The target is an enzyme of the catechol 2,3-dioxygenase-like lactoylglutathione lyase family from Flavobacteriaceae. Its site consists of two helical stretches and nearby loops, where hydrophobic side chains lie among charged and polar ones.

Target sequence: MKLRYFAVFLIFGFTAAKAQTNPFEFRKDHDAILVKDMDASVKFYKEVLGLEEIPINGLPDYIRWFRLGDKVQIHLIESEDIPETIKGAHMSLSTAKLGELMAFLETNSIPFENWPGEANTTNTRPDGVKQIYLQDPDGYWIEINNNSL

The binder is an antibody Fv that starts as: VH: EVQLVQSGAEVKKPGASVKVSCKASGYTFTDYLIHWVRQAPGQGLEWIGGINPAYGYAKYRQKFQGRVTMTADTSTSTVYMELSSLRSEDTAVYYCARQNLIKLGGPFNIAFDVWGQGTLVTVSS VL: DVQVTQSPSSLSASVGDRVTITCRSSQSTKNFLNKDFVSWYLHKPGKAPQLLIYEVSKRASGVPDRFSGSGSGTDFTLTISSLQPEDFATYYCMQLYRGIVTFGQGTKVEIK

The two are predicted to dock like this:
Amino acid sequence: MKLRYFAVFLIFGFTAAKAQTNPFEFRKDHDAILVKDMDASVKFYKEVLGLEEIPINGLPDYIRWFRLGDKVQIHLIESEDIPETIKGAHMSLSTAKLGELMAFLETNSIPFENWPGEANTTNTRPDGVKQIYLQDPDGYWIEINNNSL
Amino acid sequence: EVQLVQSGAEVKKPGASVKVSCKASGYTFTDYLIHWVRQAPGQGLEWIGGINPAYGYAKYRQKFQGRVTMTADTSTSTVYMELSSLRSEDTAVYYCARQNLIKLGGPFNIAFDVWGQGTLVTVSS
Amino acid sequence: DVQVTQSPSSLSASVGDRVTITCRSSQSTKNFLNKDFVSWYLHKPGKAPQLLIYEVSKRASGVPDRFSGSGSGTDFTLTISSLQPEDFATYYCMQLYRGIVTFGQGTKVEIK
Repeated sequence: MKLRYFAVFLIFGFTAAKAQTNPFEFRKDHDAILVKDMDASVKFYKEVLGLEEIPINGLPDYIRWFRLGDKVQIHLIESEDIPETIKGAHMSLSTAKLGELMAFLETNSIPFENWPGEANTTNTRPDGVKQIYLQDPDGYWIEINNNSL
Repeated sequence: EVQLVQSGAEVKKPGASVKVSCKASGYTFTDYLIHWVRQAPGQGLEWIGGINPAYGYAKYRQKFQGRVTMTADTSTSTVYMELSSLRSEDTAVYYCARQNLIKLGGPFNIAFDVWGQGTLVTVSS
Repeated sequence: DVQVTQSPSSLSASVGDRVTITCRSSQSTKNFLNKDFVSWYLHKPGKAPQLLIYEVSKRASGVPDRFSGSGSGTDFTLTISSLQPEDFATYYCMQLYRGIVTFGQGTKVEIK
């Protein structure tokens, strides 16, 4: 109500632009990854990344779910058949606390690097975002950056 | 009981290598870092480096970079420190010590709370 | 690299004396939680070092309350309020900063 007159003009314009760029209104739901050792992976995502596990009744023992923010999840699926990992094929997480994460990783001697492969430092993306990379227990690459989402 | 038990004394010639072991017991091996600290005769404590056994990832004091390698064997709960190209100034007692990890959302208590008994390494011609 | 200097290098004191040992780092070592990872160790010949104080001022389990630690930033202090005969030893401060550990050079405490 307080922005009704202004919002009507802005909403009408933004609605038209939004419909042209994301007509099916996709939203991120989850990622699923295959892991060889569920205990090792649960330890990494819980203790290194600090993610909360979601307790869901009825999940098979070889599937575990983790919360990423309010509406996104990461699903771990235990398998002997893990794809080859390369740095260019990675998930990406954003945080306003990148410096705090880096100090945590350094203090616990958990390896991380920048995109070129320099240890314990960032690089800057063309859009001005600072990033690091680390690997989970199966060697999957994870980008962590300071982008504002 | 939490223990770190080190291998026995070593006598080496200059230019050789030495590998000291540190066997952990009484706790979850991959939940703690292991550091190596030495004391040469008449000198203070000197940090060499440390390893995270869960990742096999080690950091070294710059002075030792290129001469030291730390490894962990999770099946035996044992950390190894290998120092190469030995010189007389490497004569020292070598200690392993464990460090607790920082836990997210928990207390940030960093200390070397448990130490091995020490291993004398003598380098002489 | 962070450099750590202890003062004094040695001292002699009588039983019952108050002893103060200082530890100074070349730069601030506060972590991302604005806390210092500074600890103090007692070392006697032929024995492994023993933790006395961690996180600047917290006593390890079993350490008598005559041992106390204080400080922040670059200057830290170990105090022994009433020196006992068993306190003859060399004392070391240790700083951890971004996974790198640095010891002070040590302070030898001799009982008169």

Numbering is sequential along each chain. Every structure and binding effect described here comes from computation, not measurement. Each candidate is compared with the baseline, the best design so far.

## VH Ile102 to Glu

In CDR-H3, Ile102 rests against target Phe104 and Thr107, and its backbone hydrogen-bonds to target Asn108. The Glu variant is predicted to lose a great deal of affinity. Glutamate keeps only a glancing contact with Phe104, although VL Leu96 now meets Thr107. A carboxylate is probably costly to bury against this largely nonpolar patch.

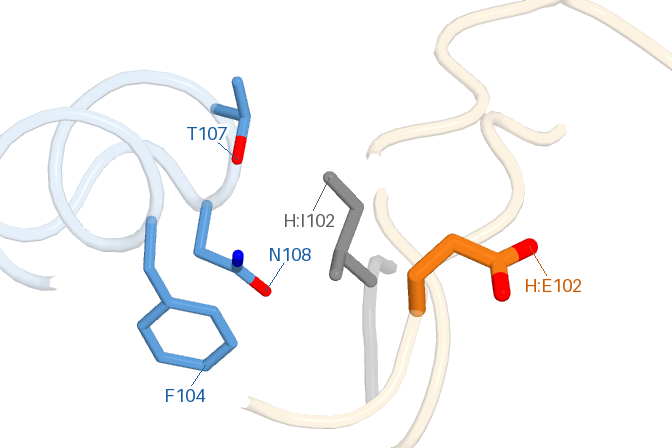
VH Ile102 (gray) to Glu (orange), with target Phe104, Thr107 and Asn108 in blue. These views use one predicted model apiece and draw its polar contacts as dashes; a bond that most other predictions lack is treated as absent in the text.

## VH Tyr55 to Phe

Tyr55 in CDR-H2 lies against target Phe44, Ile110 and Pro111. If Phe is introduced, the computed verdict is impaired binding. The ring keeps Phe44 but trades the loop residues for target Lys43 and Val48, so the hydroxyl may help orient it toward the loop.

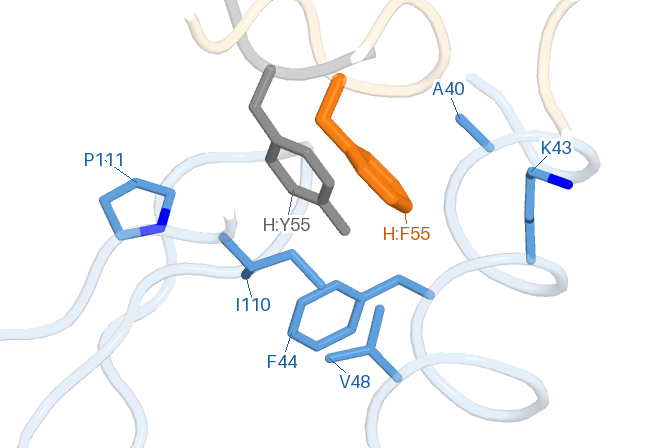
VH Tyr55 to Phe, with target Lys43, Phe44, Val48, Ile110 and Pro111.

## VH Asp31 to Asn

Asp31 in CDR-H1 forms a salt bridge with target Lys43, while sitting near the like charge of target Glu47. With Asn in place, binding is expected to be sharply reduced. The candidate has no reliable modelled placement, so its contacts are unknown. The attraction to Lys43 plausibly outweighs any repulsion from Glu47.

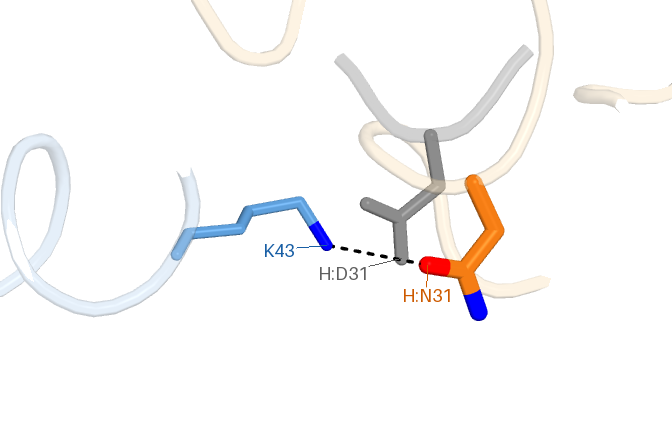
VH Asp31 to Asn, with target Lys43.

## VH Ile102 to Leu

This edit changes the branching of the side chain touching target Phe104 and Thr107. For the Leu variant, predicted binding strength grows, and it becomes the baseline. Leucine keeps both contacts and the backbone hydrogen bond to target Asn108, so the contacts alone do not explain the gain. Its shape may simply fit the patch more comfortably.

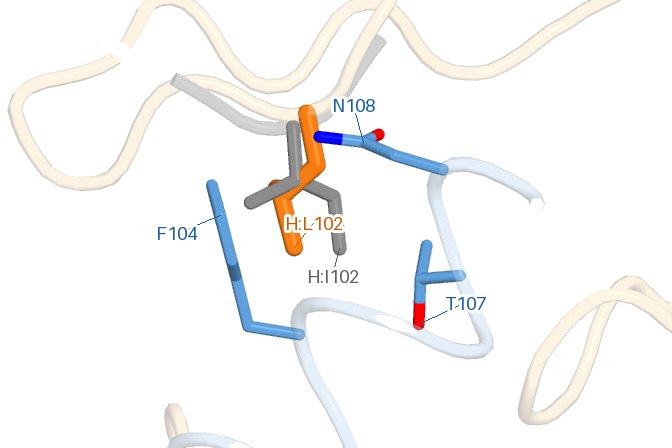
VH Ile102 to Leu, with target Phe104, Thr107 and Asn108.

## VH Tyr55 to Arg

In this baseline, Tyr55 covers target Ile110 and Pro111. As for Arg here, the candidate is modelled to bind more loosely. The Fv sits differently, with arginine against target Met102 and Ala103, forming a salt bridge to Glu106 and a hydrogen bond to the Asn120 backbone. These apparently cannot replace an aromatic ring on the hydrophobic loop residues.

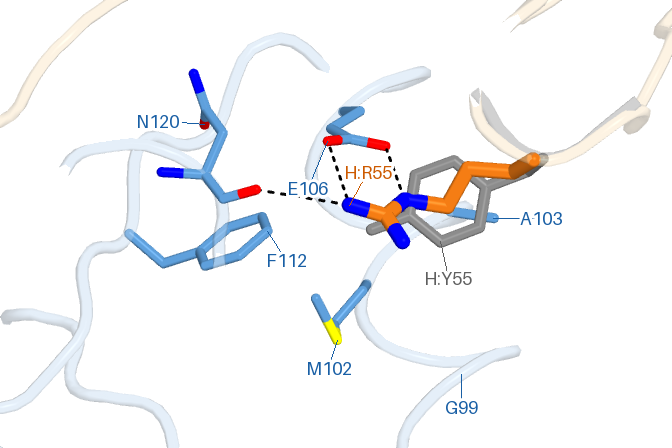
VH Tyr55 to Arg, with the old binder laid onto the new pose, beside target Met102, Ala103, Glu106 and Asn120.

## VH Leu101 to Tyr

Leu101 in CDR-H3 leans on target Asn108. The Tyr variant is predicted to suffer a large loss of affinity. Tyrosine keeps Asn108 and reaches target Phe104, but the Fv shifts. Contacts form elsewhere with target Lys43 and Thr107, while VH Asn52 and Tyr57 lose their packing against target Ser109. The larger ring likely pushes CDR-H2 out of position.

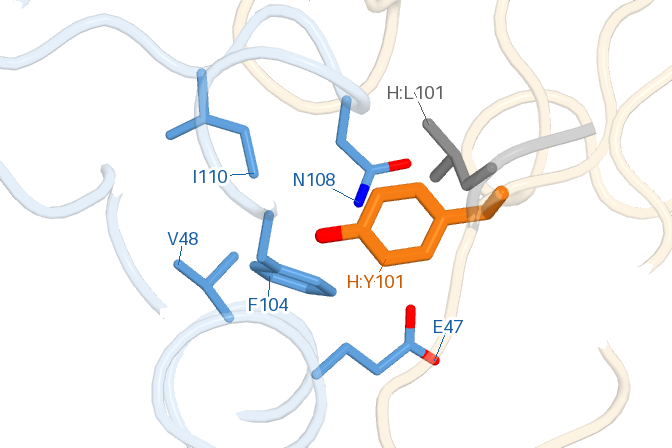
VH Leu101 to Tyr, with target Glu47, Val48, Phe104, Asn108 and Ile110.

## VH Asn52 to Lys

Asn52 in CDR-H2 hydrogen-bonds to the target backbone at Asn108 and touches Ser109. If Lys goes in, the predicted verdict is severe impairment of binding. No dependable arrangement of the complex emerges. A long, charged side chain probably cannot fit where a short amide meets the backbone.

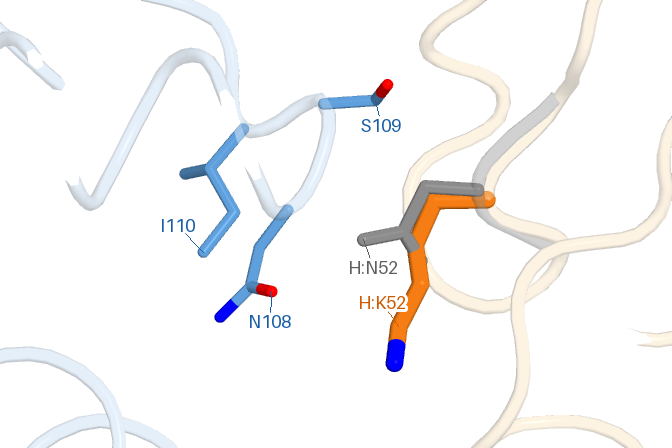
VH Asn52 to Lys, with the variant laid onto the earlier design's pose, beside target Asn108, Ser109 and Ile110.

## VH Lys103 to Thr

Lys103 in CDR-H3 only grazes target Glu47. With Thr substituted, modelled binding is reduced. Threonine makes no lasting target contact. The cost may come from losing a loose attraction to Glu47, or from placing a beta-branched residue in the loop.

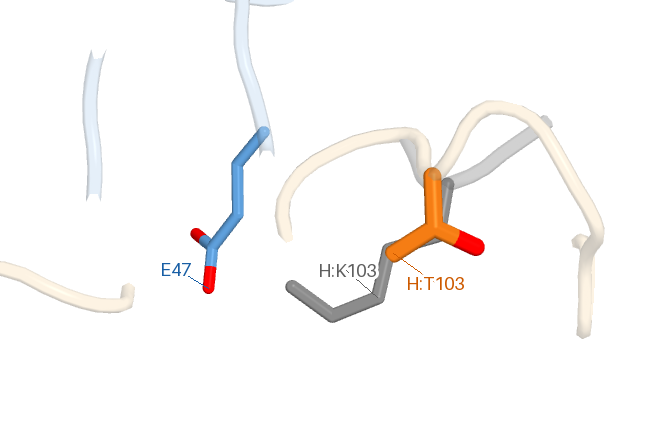
VH Lys103 to Thr, with target Glu47.

## VH Lys59 to Asn

Lys59 in CDR-H2 hydrogen-bonds to the backbone of target Glu106 and lies against Ser109. For the Asn variant, computed binding strength shrinks greatly. The new residue has no stable hold on the target, and the Fv shifts. Asparagine is probably too short to reach that backbone.

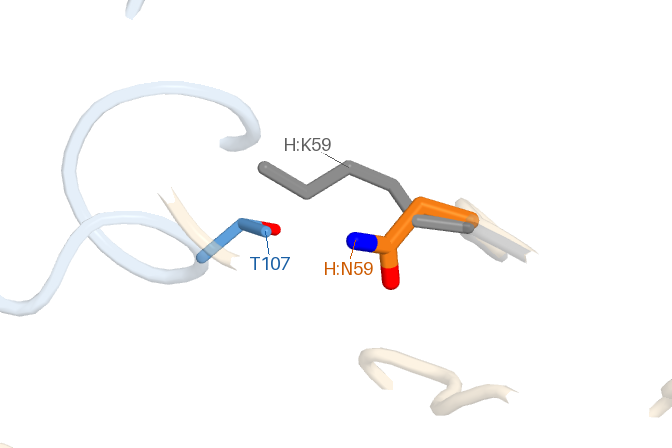
VH Lys59 to Asn, with the old binder laid onto the new pose, beside target Thr107.

## VL Lys30 to Pro

Lys30 in CDR-L1 has no consistent contact with the target. As for Pro here, the candidate is predicted to bind more tightly, so the edit joins VH Leu102 in the baseline. Proline has no consistent contact either, but the VL Leu33 backbone now hydrogen-bonds to target Glu100 and VL Phe37 meets target Thr107, while VL Phe32 leaves target Ala103. Proline restricts the backbone and may settle the loop into a useful shape.

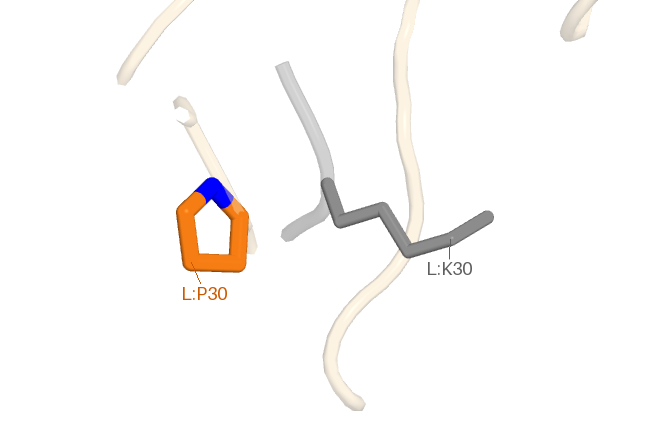
VL Lys30 to Pro, with no target residue close enough to draw.

## VL Gly99 to Arg

Gly99 in CDR-L3 just brushes target Glu106 and Thr107. The Arg variant is expected to lose affinity. Arginine lies against Glu106 and hydrogen-bonds to target Ser109, and CDR-H2 and CDR-L1 pick up contacts too. However, the hydrogen bonds from VH Lys59 and VL Leu33 disappear, as does the contact of VL Arg98 with target Ala103. The added bulk seems to displace more valuable interactions than it creates.

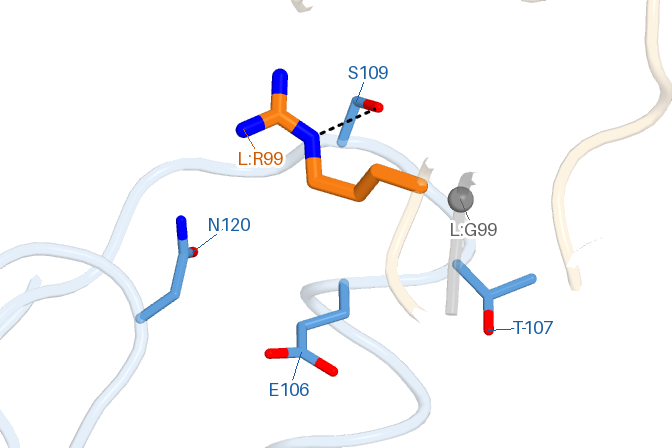
VL Gly99 to Arg, with target Glu106, Thr107, Ser109 and Asn120.

## VH Lys103 to Arg

In the current baseline, Lys103 makes only marginal contact with target Phe104. If Arg is introduced, the computed verdict is essentially unchanged binding, and the baseline keeps Lys. Arginine skims target Glu47 and Phe104. Together with the Thr result, this suggests that either long, positive side chain serves here.

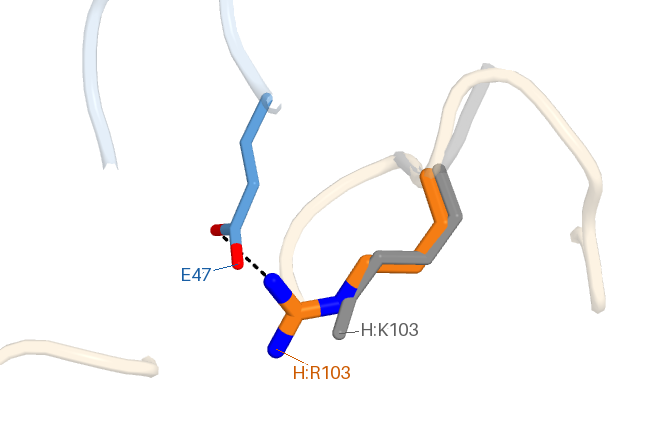
VH Lys103 to Arg, with target Glu47.

## VH Gly56 to Asp

Gly56 in CDR-H2 has no regular partner on the target. With Asp applied, predicted binding is roughly maintained, and the edit is not kept. Aspartate finds no partner either. VL Phe32 regains target Ala103, while VH Leu33 leaves target Ser109 and the VL Leu33 and Phe37 contacts lapse. Those last two may therefore not fully explain the benefit of VL Pro30.

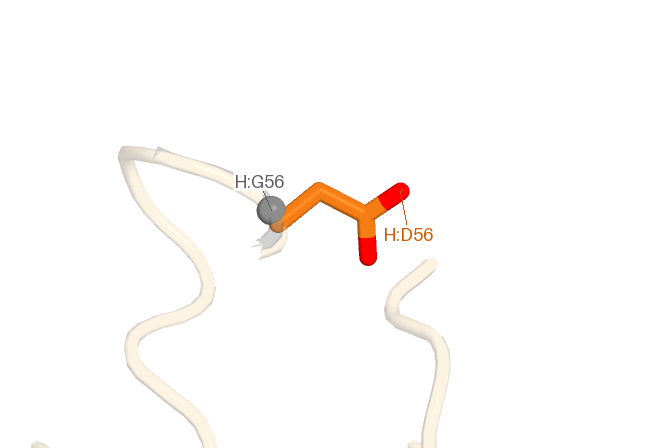
VH Gly56 to Asp, with no target residue near enough to show.

## VH Lys59 to Tyr

Lys59 holds the backbone of target Glu106 through a hydrogen bond. For the Tyr variant, modelled binding strength falls steeply. Tyrosine merely grazes target Asn120, VL Phe32 trades target Phe104 for target Gly99, and the VL Leu33 hydrogen bond goes. As with Asn, the likely problem is losing an amine on a long, flexible arm.

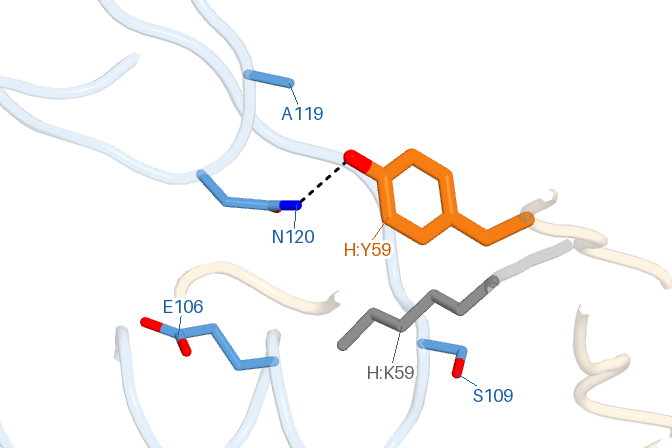
VH Lys59 to Tyr, with target Glu106, Ser109, Ala119 and Asn120.

## VH Leu102 to Tyr

Leu102 sits against target Phe104 and Thr107, with its backbone hydrogen-bonded to Asn108. As for Tyr here, the candidate is predicted to bind far more loosely. Tyrosine keeps Phe104 and the backbone bond but loses Thr107. VL Leu33 also loses its hydrogen bond, while VL Phe32 regains target Ala103. The flat ring is probably too bulky for a space that suits leucine.

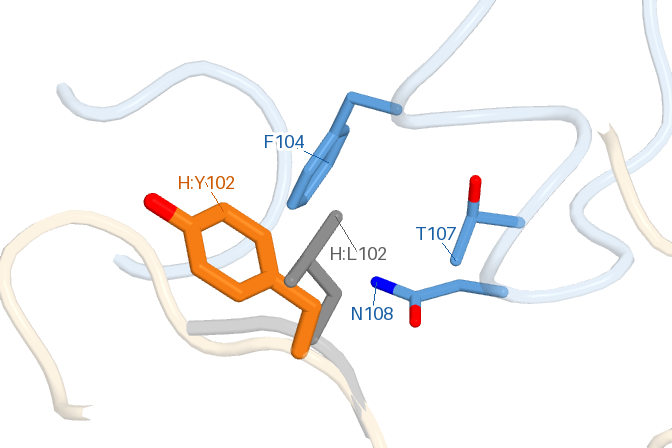
VH Leu102 to Tyr, with target Phe104, Thr107 and Asn108.

## The resulting design and what the target wants

The best design carries VH Ile102 to Leu and VL Lys30 to Pro. It is predicted to bind far better than the start, and its interface is modelled with confidence.

Final sequence: VH: EVQLVQSGAEVKKPGASVKVSCKASGYTFTDYLIHWVRQAPGQGLEWIGGINPAYGYAKYRQKFQGRVTMTADTSTSTVYMELSSLRSEDTAVYYCARQNLLKLGGPFNIAFDVWGQGTLVTVSS VL: DVQVTQSPSSLSASVGDRVTITCRSSQSTPNFLNKDFVSWYLHKPGKAPQLLIYEVSKRASGVPDRFSGSGSGTDFTLTISSLQPEDFATYYCMQLYRGIVTFGQGTKVEIK

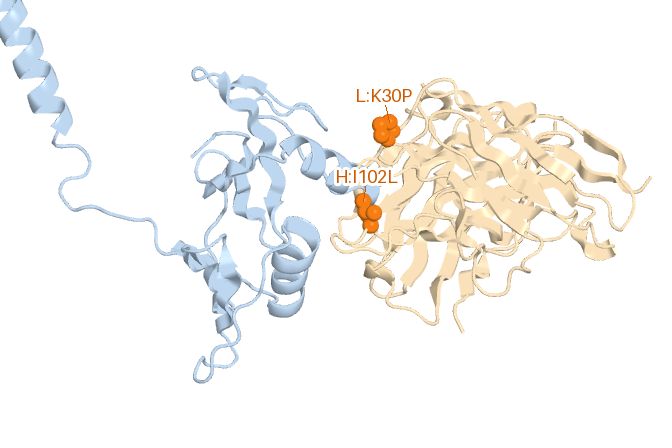
The final complex, with the target pale blue, the binder pale orange and the side chains that differ from the start as orange spheres.

The predictions favor a binder that covers target Phe104, Thr107 and Asn108 with medium-sized aliphatic side chains, here VH Leu101, Leu102 and Leu104. Around that patch they favor specific polar partners: a negative charge at VH 31 for target Lys43, a short amide at VH 52 for the target Asn108 backbone, and lysine at VH 59 for the target Glu106 backbone. Tyrosine is preferred at VH 55, over target Ile110 and Pro111.

At the rim, the predictions favor a long, positive residue at VH 103 and proline at VL 30, which probably acts through loop shape. VH Tyr57, VL Phe32 and the salt bridge from VL Arg98 to target Glu106 also form part of the modelled interface, though no edit tests them.

The changes to avoid, by these predictions, are a carboxylate at VH 102, tyrosine's bulk at VH 101 or 102, and removal of the polar partners. Arginine at VH 55 or VL 99 is also disfavored, since its new contacts come at the expense of existing ones.